Substitutions in a nanobody against a DUF982 protein

The target is a DUF982 domain-containing protein from Alphaproteobacteria.

Target sequence: MAEHAIHPPIHLVTHPDEPIRSLEAAAKVIRRHAGELPRPQRAGLLQQLKHASTLQEAEAAGNAFRAWAEAQGLLLVPPEDGKRA

Starting nanobody, numbered sequentially along the chain: QVQLVESGGGLVQAGDSLRLSCAASGRTSSILSMGWFRQAPGKERERVASIAVPGGIADYADSVKGRFTISRDNAKRTLYLQMNTLKPEDTAVYYCAAYDTGYKYYWGQGTQVTVSS

Backbone model:
């Protein structure tokens, strides 16, 4: 997985001192929360995180992880960059 | 301000179970998550388990997954750690922590857990 592919880092309420900066770190979070996702959705997200090889794939994987975290109520303070439409 | 008071620690044998409690008081409405940390002599403090206050998703350190269960009683504002199949390596002072919307941790005084073989 690409190092520092997740920018800005994602902070989770469950471990706020460990910001998520890489797809590998995001995959570890998903594995540690086994049972909080339906198995097919978890497997699909894990595969996306593990197999991203281009910048576009890495960005898509990071966005998918962020969306999952937000839906779970885990996401701290979203980025305020003015790029959202 | 949030105040946290741990209880339930003690001396037990390897293989035993123990349940820790943490009572939260004060401005608890701003708490985003709560957790248990531990520190053994000569080691750095480590996160054991944490739980998101809304929704209740739990996260565990690998060393305790499958043996420990974190839970919270919303009505009593009490956090629990059920510790099963205890090992001597689990010997530590266990701390309750709360993380709030101000991005600050609040800590209890700790409760000693000692597991003899």
């Amino acid at each position: 997985m690409a190092e520092h592919a997740i920018h800005p880092p994602i902070h989770l309420v469950t471990h706020p001192d460990e910001p998520i900066r890489s797809l590998e770190a995001a995959a570890k979070v998903i594995r540690r929360h086994a049972g909080e996702l339906p198995r097919p959705q978890r497997a699909g997200l894990l595969q996306q995180l593990k197999h991203a090889s281009t910048l576009q794939e890495a960005e898509a994987a990071g966005n998918a992880f962020r969306a999952w975290a937000e839906a779970q109520g885990l996401l701290l303070v979203p980025p305020e960059d003015g790029k959202r439409a | 301000q949030v105040q946290l008071v741990e209880s339930g620690g003690g001396l037990v044998q390897a293989g035993d179970s123990l349940r820790l409690s943490c009572a939260a008081s004060g401005r608890t409405s701003s708490i985003l998550s709560m957790g248990w940390f531990r520190q053994a002599p000569g080691k750095e403090r480590e996160r054991v388990a944490s739980i998101a206050v809304p929704g209740g998703i739990a996260d565990y350190a690998d060393s305790v997954k499958g043996r420990f269960t974190i839970s919270r009683d919303n009505a009593k504002r009490t956090l629990y750690l059920q510790m099963n199949t205890l090992k001597p390596e689990d010997t530590a002072v266990y701390y309750c922590a709360a993380y709030d919307t101000g991005y600050k941790y609040y800590w209890g005084q700790g409760t000693q857990v000692t597991v003899s073989s």

Every structure and binding outcome here is computed rather than measured.

Assume I57F in CDR2 and Y105W in CDR3 are introduced together. Is binding predicted to drop?

Prediction: No, it rises, and this variant becomes the incumbent, the best design so far. F57 keeps target H33 and L74 while trading E36 and Q72 for V29 and W68, a more hydrophobic setting suited to a phenyl ring. Where Y105 only grazes the target, W105 rests on its P16 and hydrogen-bonds to its D17. Either substitution could supply the gain.

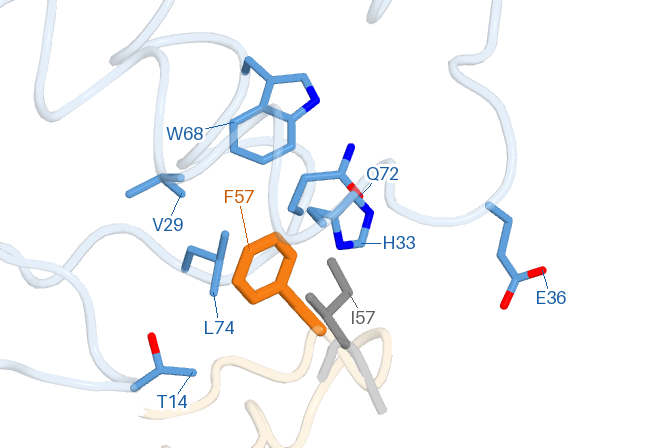
I57F near target V29, H33, W68 and L74, with the old side chain gray, the new one orange and target residues blue. The close-ups each come from a single predicted structure, whose polar contacts are dashed; the text follows the consensus of the predictions, so the two can differ.

Would leaving F57W off the panel mean missing a better binder?

Prediction: No, it binds about the same, so F57 stays. The larger ring retains target H33 and L74 but exchanges V29 and W68 for E36 and L37, apparently an even trade.

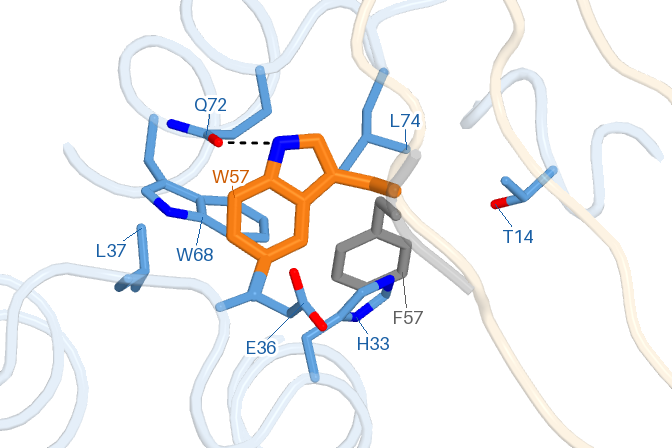
F57W among target H33, E36, L37, W68 and L74.

Does a variant with P54R in CDR2 and Y106N in CDR3 hold the target more tightly?

Prediction: Seemingly yes, and both substitutions join the incumbent. P54 only brushes target Q72 and G73, whereas the longer R54 lies against G73. Position 106 has no lasting contact either way, and F57 loses target V29. These small shifts do not clearly explain the gain or assign it to either substitution.

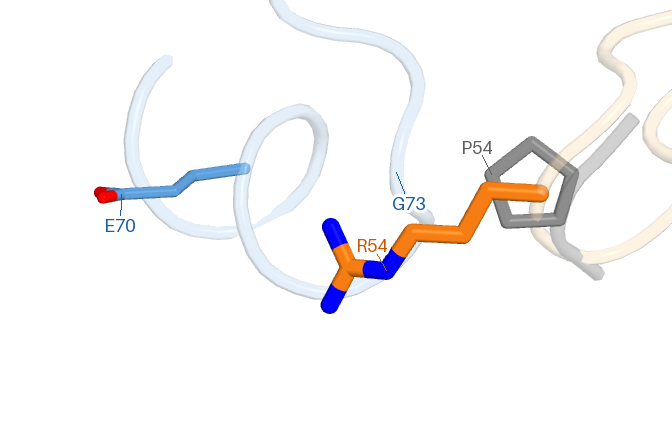
P54R beside target E70 and G73.

If S33G in CDR1 and Y99I in CDR3 are made, does binding suffer?

Prediction: Yes, severely. Binder S33 sits against target V13 and hydrogen-bonds to its backbone; glycine loses the bond and most of the contact. I99 still meets target P16 and L76, as Y99 does, and binder Y60 gains a backbone hydrogen bond to target R32. The missing serine hydroxyl is a plausible cause, though losing the tyrosine ring may matter too.

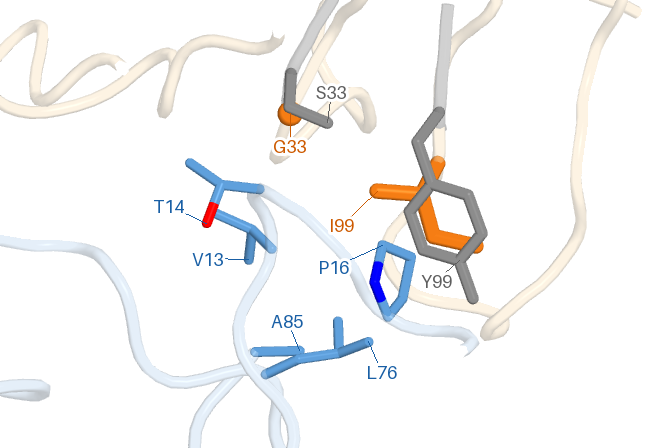
Y99I and S33G near target V13, T14, P16 and L76.

How does a variant with S50R and R54F, both in CDR2, compare with the incumbent?

Prediction: It binds far more weakly. The incumbent's S50 nestles against target T14 and hydrogen-bonds to its backbone, while R54 touches target G73. The variant has no reliable binding pose, so its contacts cannot be read. Crowding by the long arginine at 50 is only one possibility.

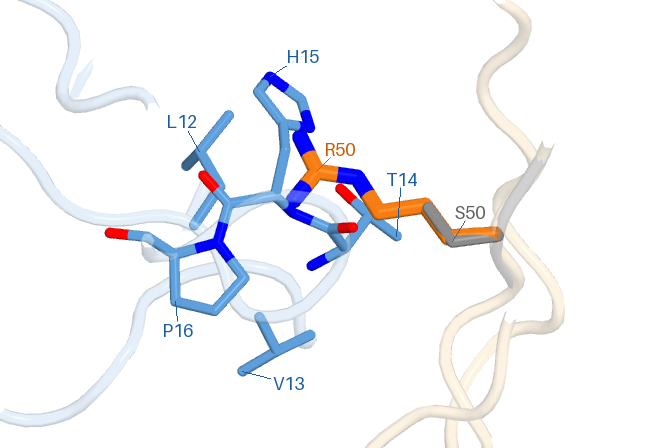
S50R near target V13, T14 and H15, with the variant laid onto the earlier design's pose.

Assume S50R is paired instead with Y103H in CDR3. Is binding predicted to drop?

Prediction: Yes, it drops. R50 keeps the bond to target T14 and adds a hydrogen bond to H15 and a salt bridge with E18. However, the binder's R47 loses target H15, and its D59 loses a salt bridge with target R32. H103 stays against target L76 and P79 but lacks the tyrosine's bond to the V77 backbone. New polar contacts seem not to repay those lost.

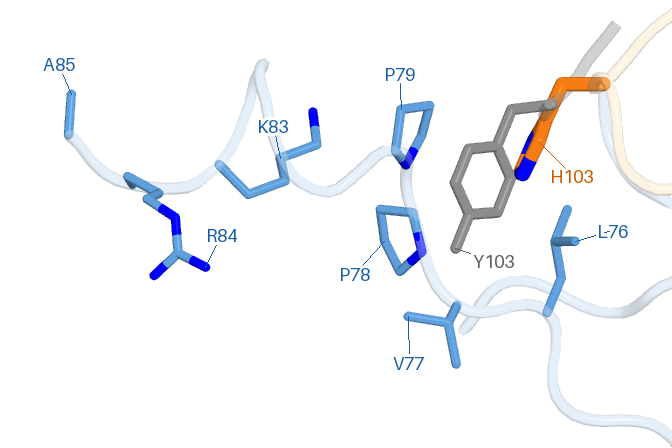
Y103H beside target L76, V77, P78 and P79.

Would skipping the CDR1 pair L32P and S33T mean missing a better binder?

Prediction: No, binding declines sharply. Both positions still touch target V13, and T33 preserves the backbone hydrogen bond, although binder S50 no longer rests on target T14. The contacts hardly account for so large a fall. Proline's rigidity or threonine's extra methyl may strain the loop.

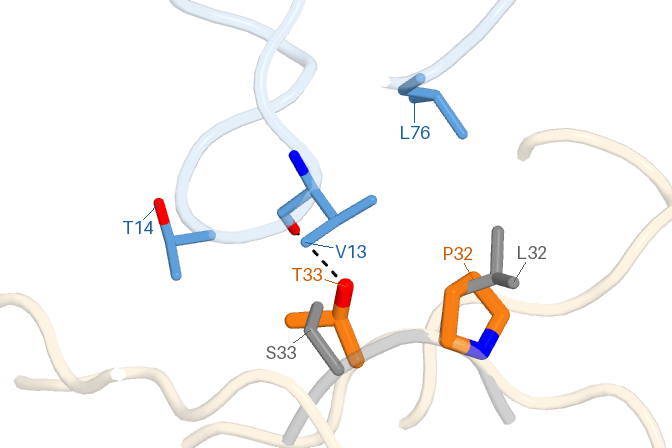
S33T and L32P near target V13, T14 and L76.

Does the variant with Y99V and K104E in CDR3 grip the target more tightly?

Prediction: Seemingly not; its grip loosens greatly. Y99 covers target P16 and L76, whereas the short valine only skims V13 and L76. Binder W105 also loses its bond to target D17. Position 104 has no stable contact before or after, which points toward the missing ring, though the charge reversal could contribute.

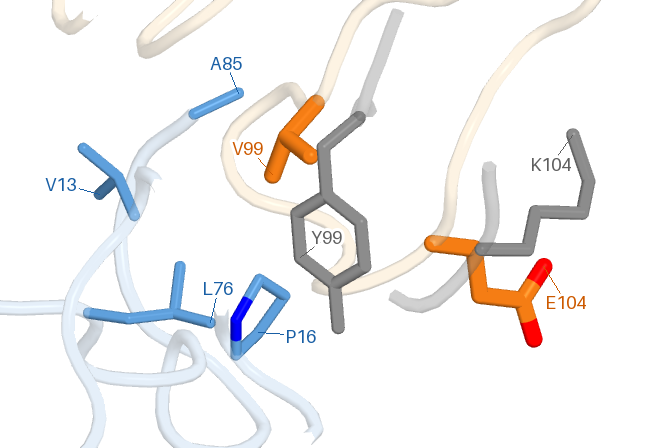
Y99V and K104E with target V13, P16 and L76.

If S33A and Y99R are made, does binding suffer?

Prediction: Yes, badly. Binder A33 touches target V13 but has no hydroxyl to bond with its backbone. R99 makes only glancing contact with target V13, P16 and L76, and the bond from W105 to target D17 again disappears. A flexible, charged chain seems a poor match for this nonpolar patch, but either substitution could be costly.

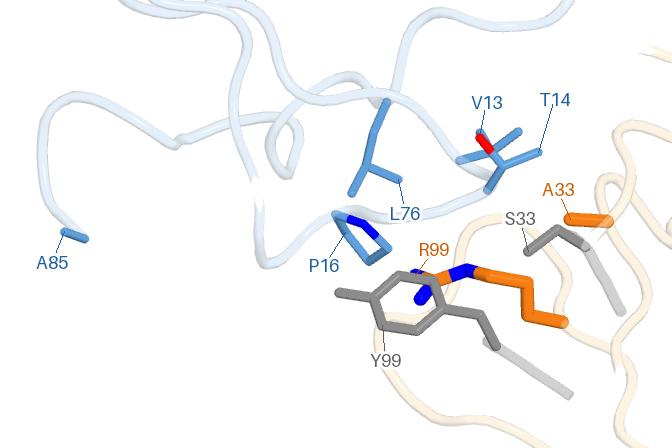
Y99R and S33A near target V13, P16 and L76.

How does Y103W alone compare with the incumbent?

Prediction: It binds about as well, and Y103 stays. Tryptophan lies along target L76, V77 and P79, giving up the V77 backbone bond and the contacts with K83 and R84. Those interactions may be dispensable, or the broader ring may compensate.

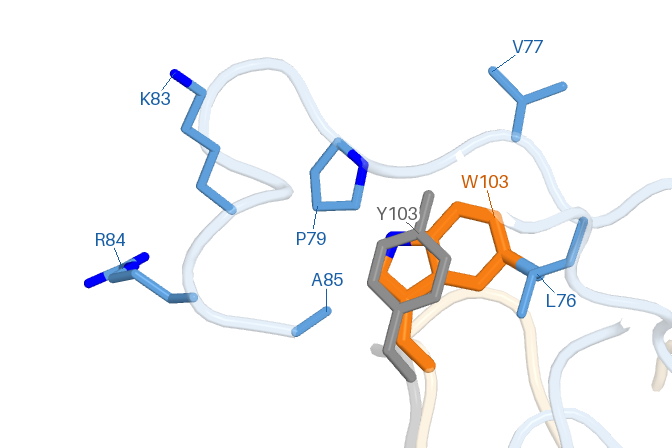
Y103W near target L76, V77, P79, K83 and R84.

Assume D59R in CDR2 is introduced with Y103N. Is binding predicted to drop?

Prediction: Yes, steeply. No dependable pose emerges, so any explanation rests on the incumbent. There D59 touches target H15 and pairs with target R32, so an arginine would put like charges together. Asparagine at 103 also offers less nonpolar surface to target L76 and P79. The two effects cannot be separated.

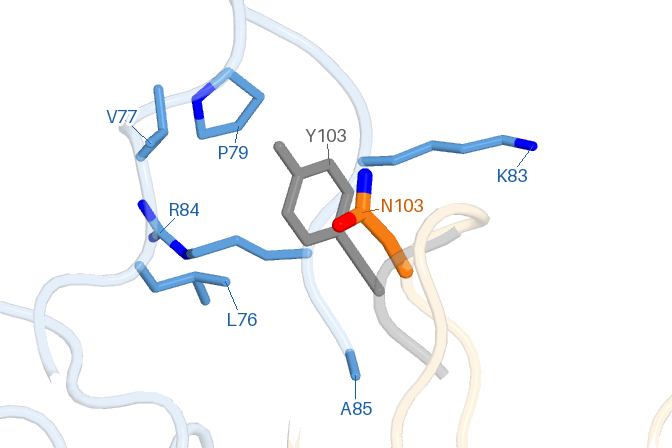
Y103N near target L76, V77 and P79, with the variant laid onto the earlier design's pose.

Would passing over D59M mean missing a better binder?

Prediction: Yes, it binds better and becomes the incumbent. Methionine gives up the salt bridge with target R32 but keeps H15 and reaches H33 and L74. Binder R47, in the framework, gains a hydrogen bond to target H15 and no longer sits close to the like charge of R32, while binder S50 loses its bond to target T14. This lone substitution earns the credit, probably because nonpolar packing and the accompanying shifts outweigh a salt bridge that must compete with water.

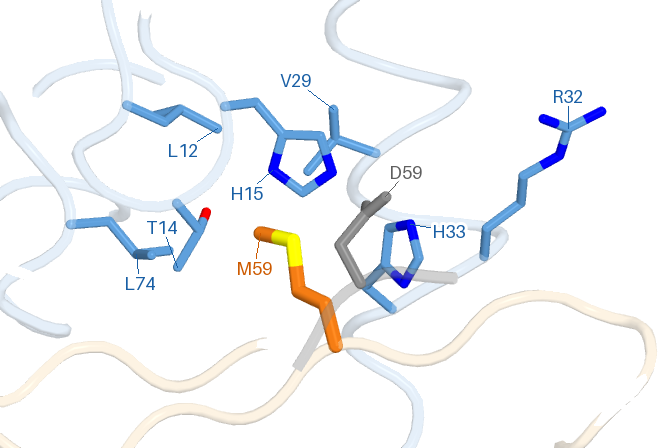
D59M among target H15, R32, H33 and L74.

Does the variant with L32I and S50F hold on more tightly?

Prediction: Seemingly not; its grip loosens. Binder L32 rests on target V13, but isoleucine, which branches nearer the backbone, only brushes V13 and L76. F50 touches target T14 as serine does, gaining no new partner for its bulk, and binder S33 loses T14. The fit along this target loop appears sensitive to shape.

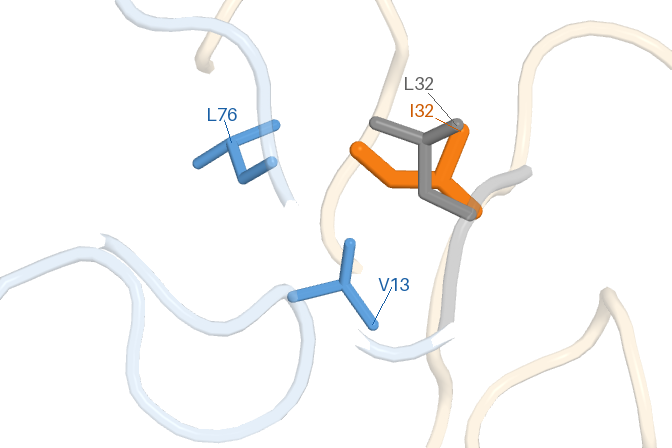
L32I beside target V13 and L76.

If R54S and Y99L are made, does binding suffer?

Prediction: Yes, heavily. S54 retains only faint contact with target Q72 and G73. L99 meets target V13 and P16 but leaves L76, and W105 once more loses its bond to target D17. That recurring loss suggests Y99 helps position its CDR3 neighbour, although shortening residue 54 may share the blame.

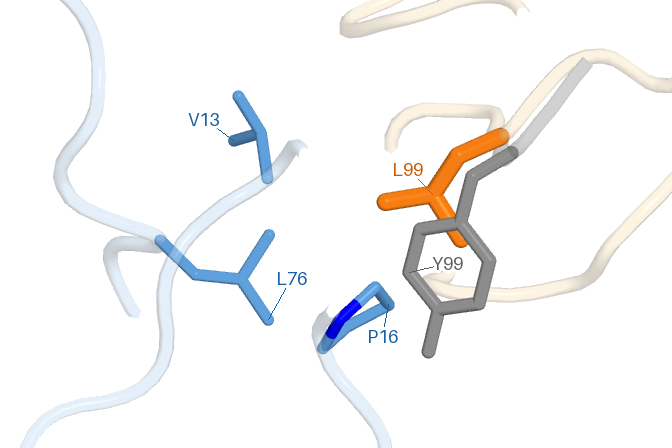
Y99L near target V13, P16 and L76.

How does a variant with M59D and W105R compare with the incumbent?

Prediction: It binds much more weakly. D59 restores the salt bridge with target R32 but surrenders H33 and L74, undoing an earlier gain. R105 forms a salt bridge with target D17 but lacks tryptophan's packing on P16. Binder R47 and K65 also lose hydrogen bonds, to target H15 and the R32 backbone respectively. Charge pairing seems a poor replacement for packing here.

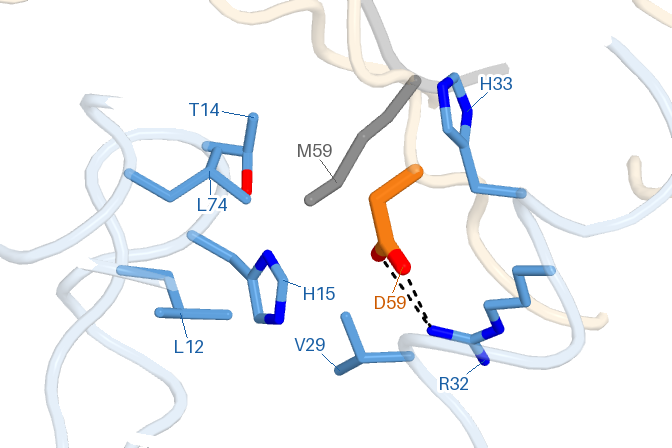
M59D among target H15, R32, H33 and L74.

Assume Y103L and K104I are introduced. Is binding predicted to drop?

Prediction: No, it stays about level, and the incumbent stands. L103 keeps only target P79, losing L76, P78 and the V77 backbone bond, while position 104 still has no settled contact. Position 103 may contribute less than its contacts imply, unless I104 compensates indirectly.

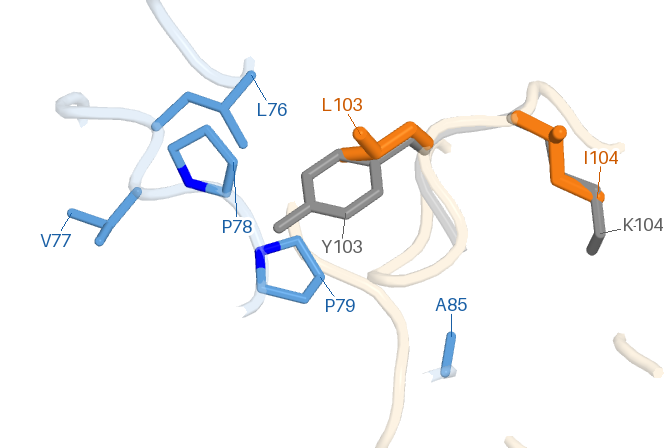
Y103L and K104I near target L76, V77, P78 and P79.

Would omitting the CDR2 pair I51N and F57L mean missing a better binder?

Prediction: No, binding falls a long way. L57 keeps target H33, W68 and Q72 but loses L74, which binder A52 now touches. Position 51 only grazes target T14 in either form. Isoleucine there usually faces a nanobody's core, so asparagine may unsettle CDR2, but the lost aromatic ring is also a candidate.

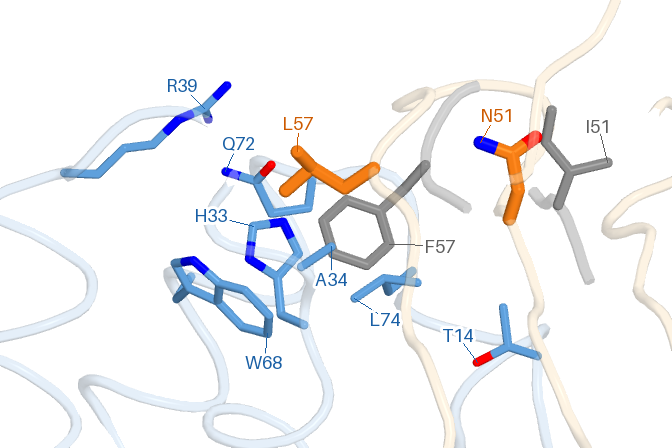
F57L and I51N near target T14, H33, W68, Q72 and L74.

Which design comes out best overall? It is the incumbent from the D59M trial, carrying P54R, I57F, D59M, Y105W and Y106N. It is predicted to bind far better than the start, with moderate confidence in the modelled interface.

Final sequence: QVQLVESGGGLVQAGDSLRLSCAASGRTSSILSMGWFRQAPGKERERVASIAVRGGFAMYADSVKGRFTISRDNAKRTLYLQMNTLKPEDTAVYYCAAYDTGYKWNWGQGTQVTVSS

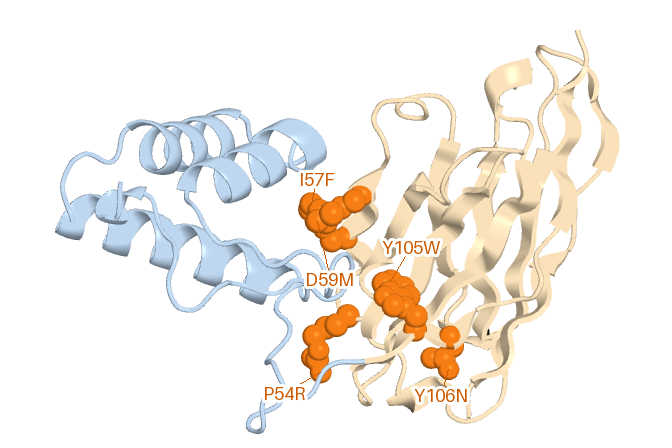
The whole final complex, with the target pale blue, the binder pale orange and side chains that differ from the start as orange spheres.

What, then, does this target want from a binder? The predictions favor an aromatic ring at 57, phenylalanine or tryptophan, against target H33 and L74, with methionine at 59 spanning target H15, H33 and L74. In CDR3 they favor Y99 across target P16 and L76, and W105 on P16 with a hydrogen bond to D17. Along target V13 and T14 they favor L32 and small serines at binder positions 33 and 50, with S33 bonding to the V13 backbone. Framework R47 adds polar contacts with target H15 and E18, and K65 bonds to the target's R32 backbone. R54 and N106 are favored only as a pair. Position 103 accepts tryptophan, or leucine alongside I104.

The predictions argue against replacing Y99 or S33, adding bulk at 50, putting proline at 32 or asparagine at 51, placing arginine at 59 opposite target R32, and trading nonpolar packing for salt bridges. Each of these cautions draws on paired substitutions, so the evidence against any single residue remains indirect.